# Mutations in a minibinder against a bacterial heme-binding protein

Target, a bacterial heme-binding protein: MLELHSLGLEEAMQAIAAGEAAAARLGLPMAFAVADVSAELIAATRMDGGHPRLLRHSIRKAYTSATMCRNTLWFRRDLEDRLGNLEQWGDPELTTLPGGLVVRSDRGFVGAVGASGGGDKDEEVAHIMVRAMGFEPLIDPRGPAGPES

Starting binder: KKKKKIKKILKINIKIFIAYYKYYLKYNKSSSGLSKALRLFRYTMREAFYLLDKAKEDEDEELLEEIEEIIKKLMEIHQDLKKLEKNINE

All structures and outcomes here were computed, and none was measured in an experiment.

## Helix 2 and the target surface around C69 and R70

The first variant introduced R42Y and Y50E into helix 2 of the starting binder, the initial reference. R42 had grazed target V37, S38, A39, A66, T67 and C69, while Y50 had no steady contact. The pair was predicted to destabilize the complex. No reliable binding position emerged, leaving the cause open.

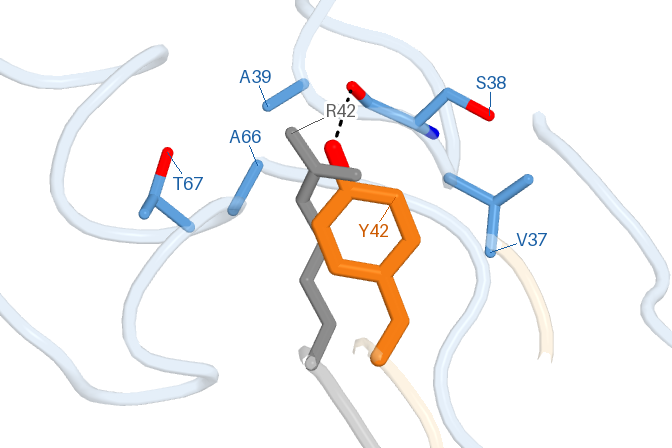
Binder mutation R42Y near target V37, S38, A39, A66 and T67, with the old side chain in gray, the new one in orange and target residues in blue. Dashes in these pictures mark polar contacts in a single prediction; only those that persist from model to model count as bonds in the text.

F49Y was combined with E61S and E68D in helix 3. F49 had rested against target R70, D78 and L83, and both glutamates had formed salt bridges with target R82. This variant was expected to hurt. Y49 and D68 kept their partners, but S61 lost its bridge, which may have contributed.

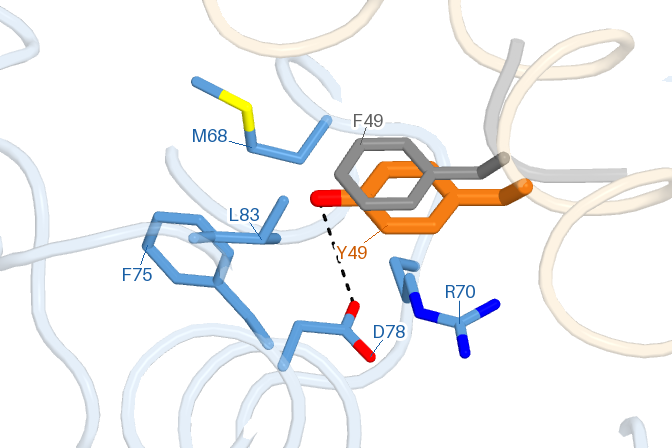
Binder mutation F49Y with target M68, R70, F75, D78 and L83.

D53G, K56G and K82R altered charged residues. D53 had paired with target R70, K56 had paired with target D78 and D81, and K82 had hydrogen-bonded to target Y63. The model predicted a less stable complex and could not place the binder with confidence. Glycine cannot form those salt bridges and tends to loosen helices, so either effect could have mattered.

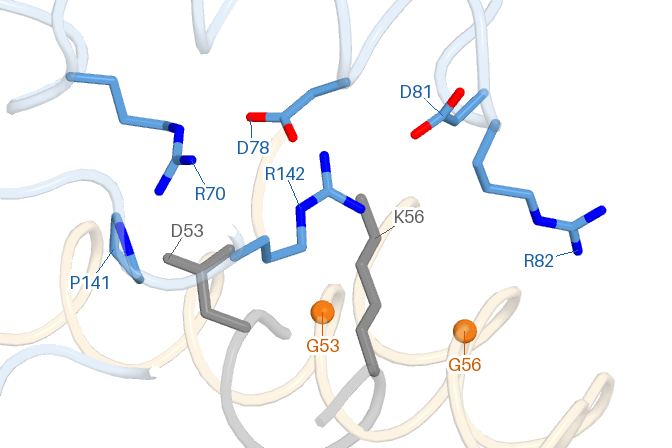
Binder mutations D53G and K56G with target R70, D78, D81, R82, P141 and R142.

R42Y was then joined by L40I and Q79E. Besides the light contacts of R42, L40 had brushed target L2, and Q79 had lain against target W89 and G90. The set was expected to hurt greatly, and the binding position was again uncertain. The recurrence cast suspicion on Y42, although it was never tested alone.

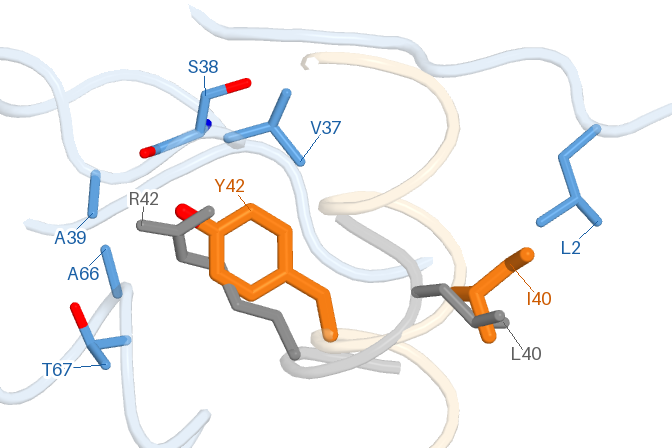
Binder mutations R42Y and L40I with target L2, V37, S38, A39, A66 and T67.

F49L, E57D and L64G each shortened a side chain. F49 had covered target R70, D78 and L83, E57 had just reached target R142, and L64 had leaned on target R82. Strong destabilization was predicted, with no dependable arrangement of the complex. Reduced nonpolar packing and a glycine within helix 3 were both plausible causes.

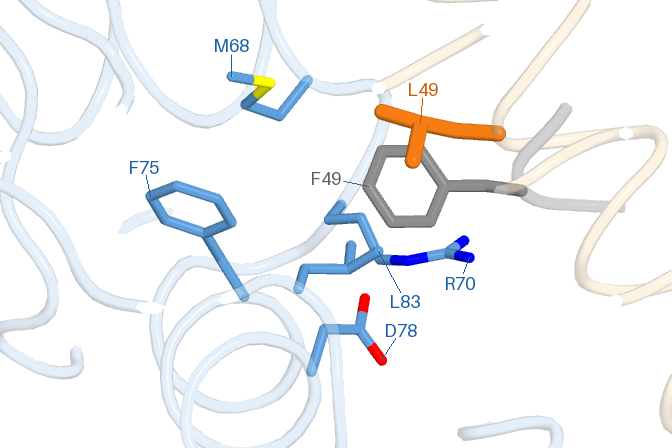
Binder mutation F49L with target M68, R70, F75, D78 and L83.

F49W enlarged the ring at the same site, and K56R replaced the lysine paired with target D78 and D81. Together they were predicted to stabilize the complex greatly, and this variant became the reference. W49 kept the old contacts, reached target F75 and hydrogen-bonded to the backbone of target M68. R56 retained the salt bridges and lay against target R142, despite their like charges. Tryptophan probably suited the site because it offers both a broad face and an NH donor.

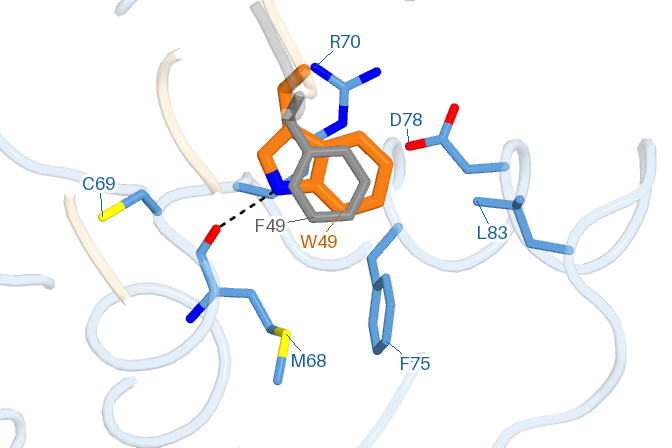
Binder mutation F49W with target M68, C69, R70, F75, D78 and L83.

The reversion R56K came with K72L, at a lysine that had touched target L83. These mutations were expected to hurt. L72 still met L83, and K56 kept the salt bridges but no longer packed against target R142. Binder R46 also left target F109. Arginine may have offered useful packing at position 56, though K72L could not be excluded as the cause.

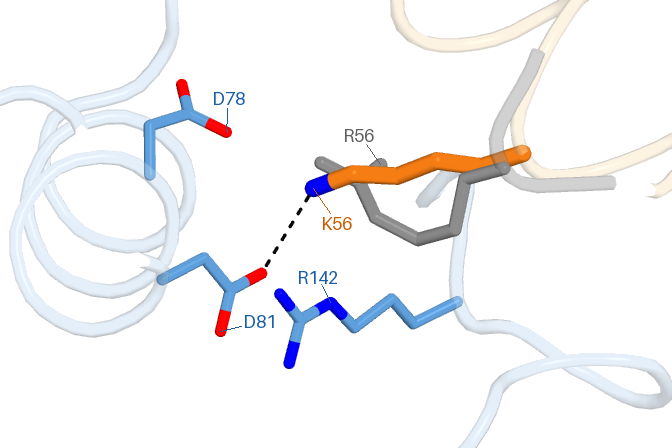
Binder mutation R56K with target D78, D81 and R142.

## Helix 3 and the target surface around R82 and W89

R39F, R46M and H78F replaced polar side chains with nonpolar ones. R39 had contacted target L4 and R46 target F109, while H78 had packed against target M68 and W89 and hydrogen-bonded to target D91. The variant was expected to help and became the reference. F39 spanned target L2 and L4, M46 met target C69, and F78 lay against target T67, M68, W89 and D91. A better match to these largely nonpolar patches apparently outweighed the lost hydrogen bond, though no single mutation could be credited.

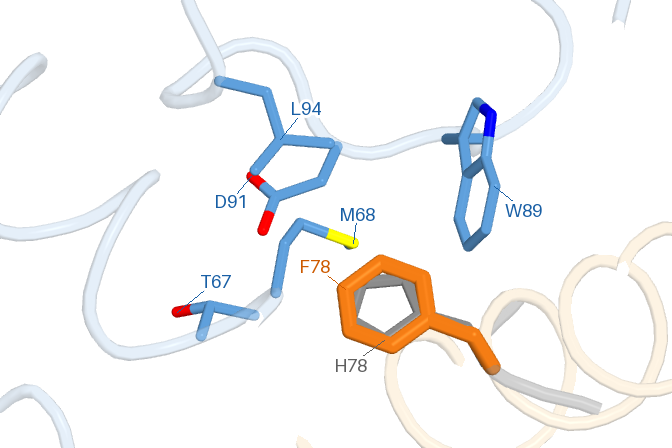
Binder mutation H78F with target T67, M68, W89, D91 and L94.

L52A trimmed a leucine that had grazed target R70 and D78, and E61R reversed a charge paired with target R82. Destabilization was predicted. Neither new residue held a steady contact. As with E61S earlier, the loss of the salt bridge offered a likely explanation.

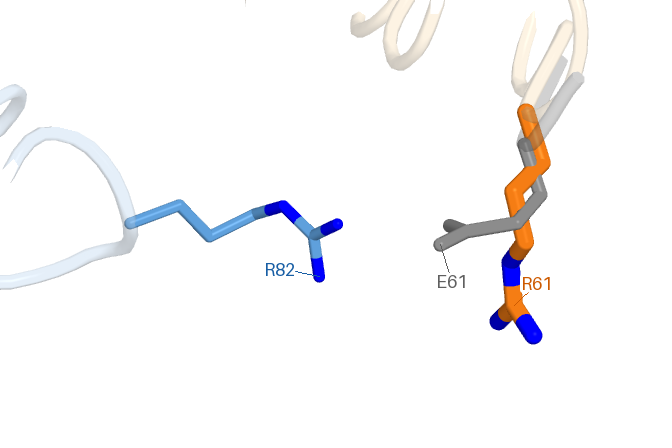
Binder mutation E61R with target R82.

Q79K, L81M and E85Q followed. Only Q79 had held steady contacts, packing against target W89 and hydrogen-bonding to the backbone of target Q88. The variant was predicted to stabilize the complex and was adopted as the reference. K79 kept only the packing, and M81 and Q85 made no lasting contact, so these sites did not explain the gain. Elsewhere, binder K72 engaged target L83 and the backbone of target R82.

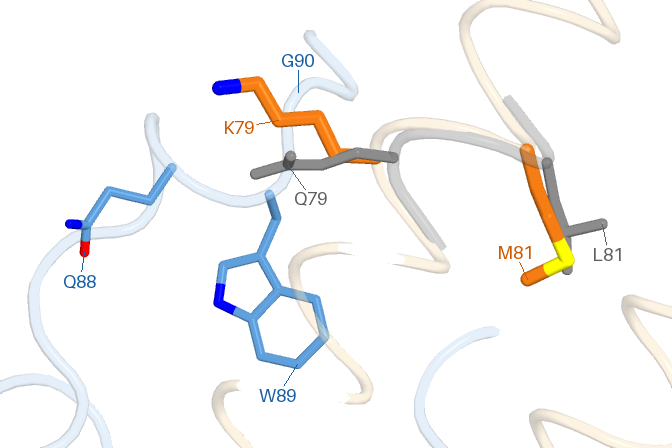
Binder mutations Q79K and L81M with target Q88, W89 and G90.

Of the residues replaced by N28D, E65D and E66K, only E65 had reached the target, lightly touching its R82. Predicted stability was essentially unchanged, and the reference was kept. D65 formed a salt bridge with target R82, while the other sites stayed out of contact. The bridge may have added little because binder E61 and E68 already paired with that arginine.

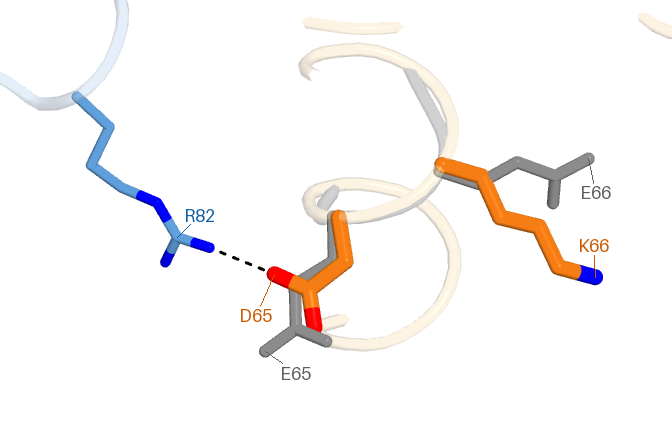
Binder mutations E65D and E66K with target R82.

L38F changed a residue without steady contacts, and K72A removed the lysine touching target L83 and the R82 backbone. The pair was expected neither to help nor to hurt, and was not retained. Neither F38 nor A72 engaged the target. The K72 contacts thus seemed dispensable, unless a new hydrogen bond from binder R42 to the target V37 backbone compensated.

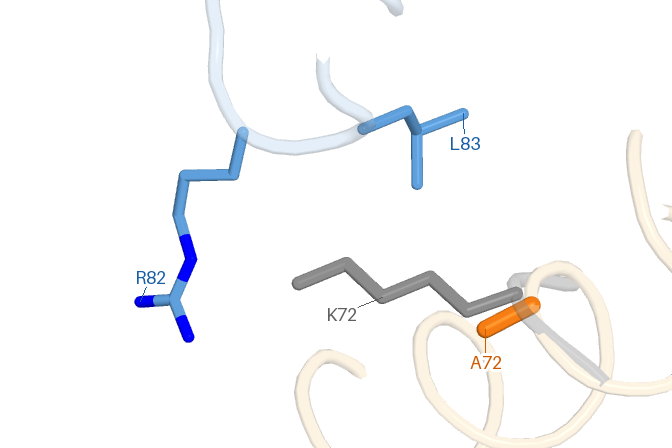
Binder mutation K72A with target R82 and L83.

Y23N, in helix 1 and without steady target contact, accompanied E68V. E68 had packed against target R82 and L83 and formed a salt bridge with R82. No appreciable change was predicted, so the reference stood. V68 preserved the packing and binder L64 settled against R82, suggesting that nonpolar contact could substitute for this bridge.

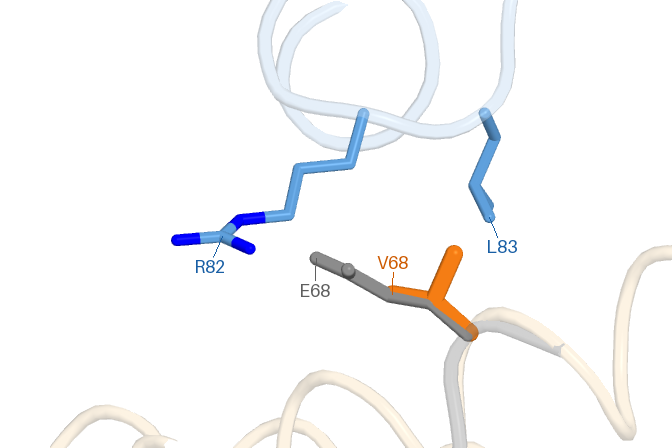
Binder mutation E68V with target R82 and L83.

## The target surface around T67, M68 and L83

R42K, L64Q and M75F were tested together. R42 had lain against target S38, T67 and C69, L64 had grazed target R82, and M75 had contacted target Q88 and W89. The combination was expected to hurt. K42 hydrogen-bonded to the backbone of target A66 and T67, and F75 reached target T67, M68, W89 and L94. However, the binder shifted and its F39 left target L2 and L4, so the new contacts seemed to come at the expense of existing ones.

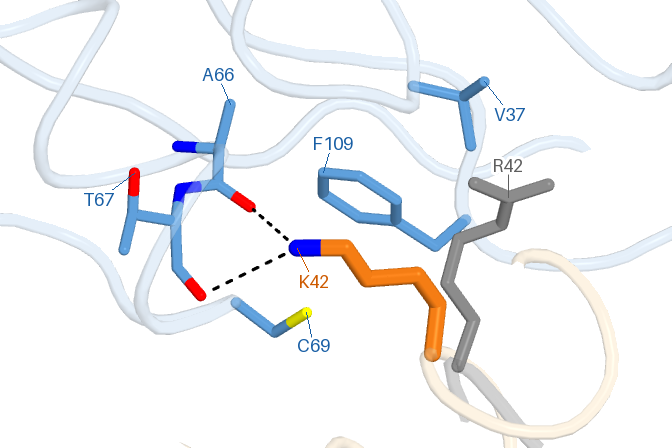
Binder mutation R42K with target V37, A66, T67, C69 and F109, the old binder overlaid on the new pose.

W49F was combined with K72A and M75F. W49 had bonded to the target M68 backbone and covered target R70, F75, D78 and L83. K72 had touched target R82 and L83, and M75 target Q88 and W89. A large loss of stability was predicted. F49 retained only target R70 and D78, A72 made no steady contact, and binder F75 met only target W89. Since K72A had been tolerated before and other M75F variants suffered less, losing tryptophan probably deepened the loss.

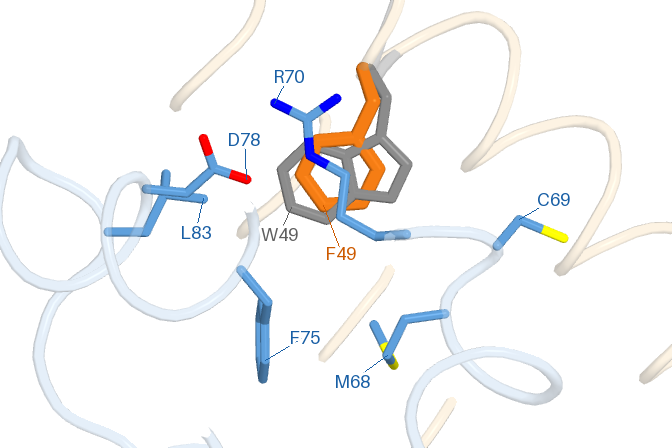
Binder mutation W49F with target M68, C69, R70, F75, D78 and L83.

M75F was next paired with L38F, again replacing the methionine on target Q88 and W89 and a leucine without steady contact. This was predicted to destabilize the complex. F38 touched target S38 and binder F75 reached target T67, M68, W89 and L94, but the binder shifted and its F41 left target M68. L38F had appeared in a neutral variant, making the rigid ring at position 75 the likelier cause.

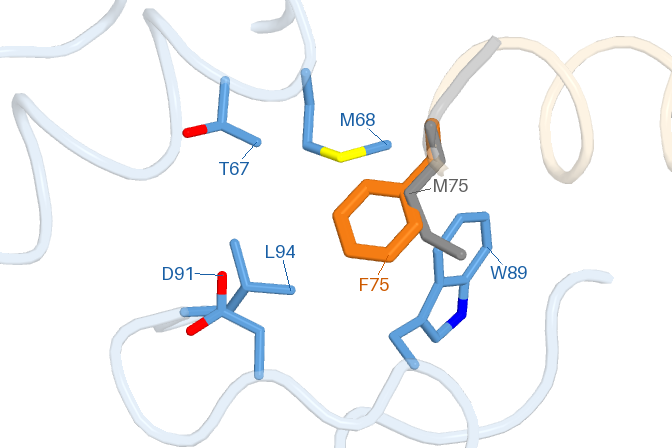
Binder mutation M75F with target T67, M68, W89, D91 and L94, the old binder overlaid on the new pose.

L64I, I71L and F78L reshaped the nonpolar face of helix 3. L64 had brushed target R82, I71 had packed against target L83 and W89, and F78 against target T67, M68, W89 and D91. The variant was expected to hurt severely. I64 remained marginal, L71 only grazed its partners, and L78 kept just a light contact with T67. Side-chain shape, beyond hydrophobicity alone, appeared to matter around target W89.

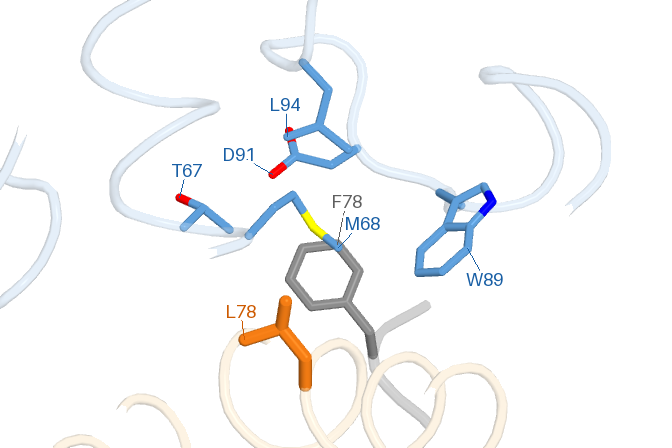
Binder mutation F78L with target T67, M68, W89, D91 and L94.

D53S and E68K removed acids that had paired with target R70 and R82, respectively. The complex was predicted to be less stable. S53 hydrogen-bonded to R70, and K68 paired with target D81 but placed a positive charge beside R82, whose bridge to binder E61 also disappeared. Because valine had been tolerated at position 68, repulsion or the weakened R70 interaction seemed likelier causes than the loss of the E68 bridge alone.

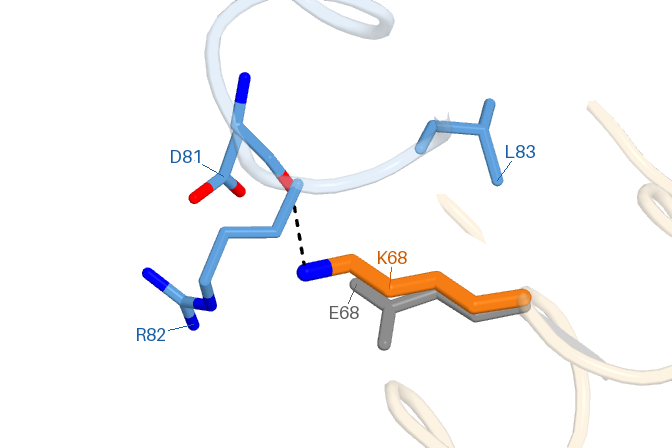
Binder mutation E68K with target D81, R82 and L83.

## The interface as a whole

The best design carried R39F, R46M, F49W, K56R, H78F, Q79K, L81M and E85Q. Its modelled interface was confident, and it was predicted to form a far more stable complex than the starting binder.

Final binder: KKKKKIKKILKINIKIFIAYYKYYLKYNKSSSGLSKALFLFRYTMMEAWYLLDKAREDEDEELLEEIEEIIKKLMEIFKDMKKLQKNINE

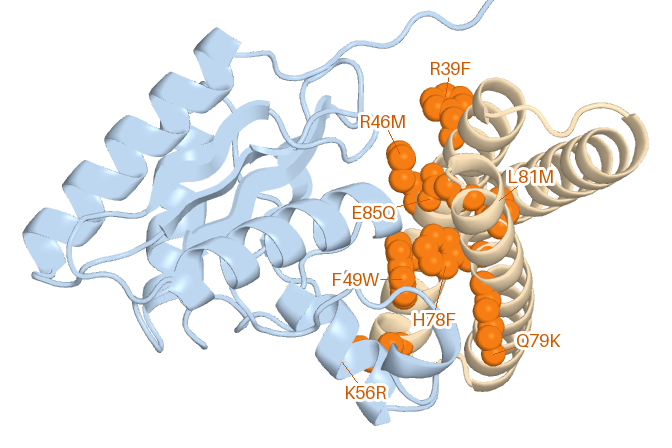
The final complex, with the target in pale blue, the binder in pale orange and side chains that differ from the start as orange spheres.

The predictions favored closely fitted nonpolar packing from binder helices 2 and 3, although mutations were always tested in groups. On helix 2, they favored tryptophan at position 49, covering target R70, F75, D78 and L83 and bonding to the M68 backbone, together with nonpolar F39 on target L2 and L4 and M46 on target C69 and F109. On helix 3, they favored branched I71, flexible M75 and aromatic F78 around target W89.

Among charged residues, the predictions favored acids at binder positions 53 and 61, facing target R70 and R82, and arginine at 42 and 56. Position 68 accepted glutamate or valine, and an extra salt bridge to target R82 brought no evident gain. The changes to avoid, on the same computed evidence, were smaller side chains at 49 or 78, aromatic rings at 42 or 75, glycine in the contacting helices, and positive charges at 61 or 68 facing target R82.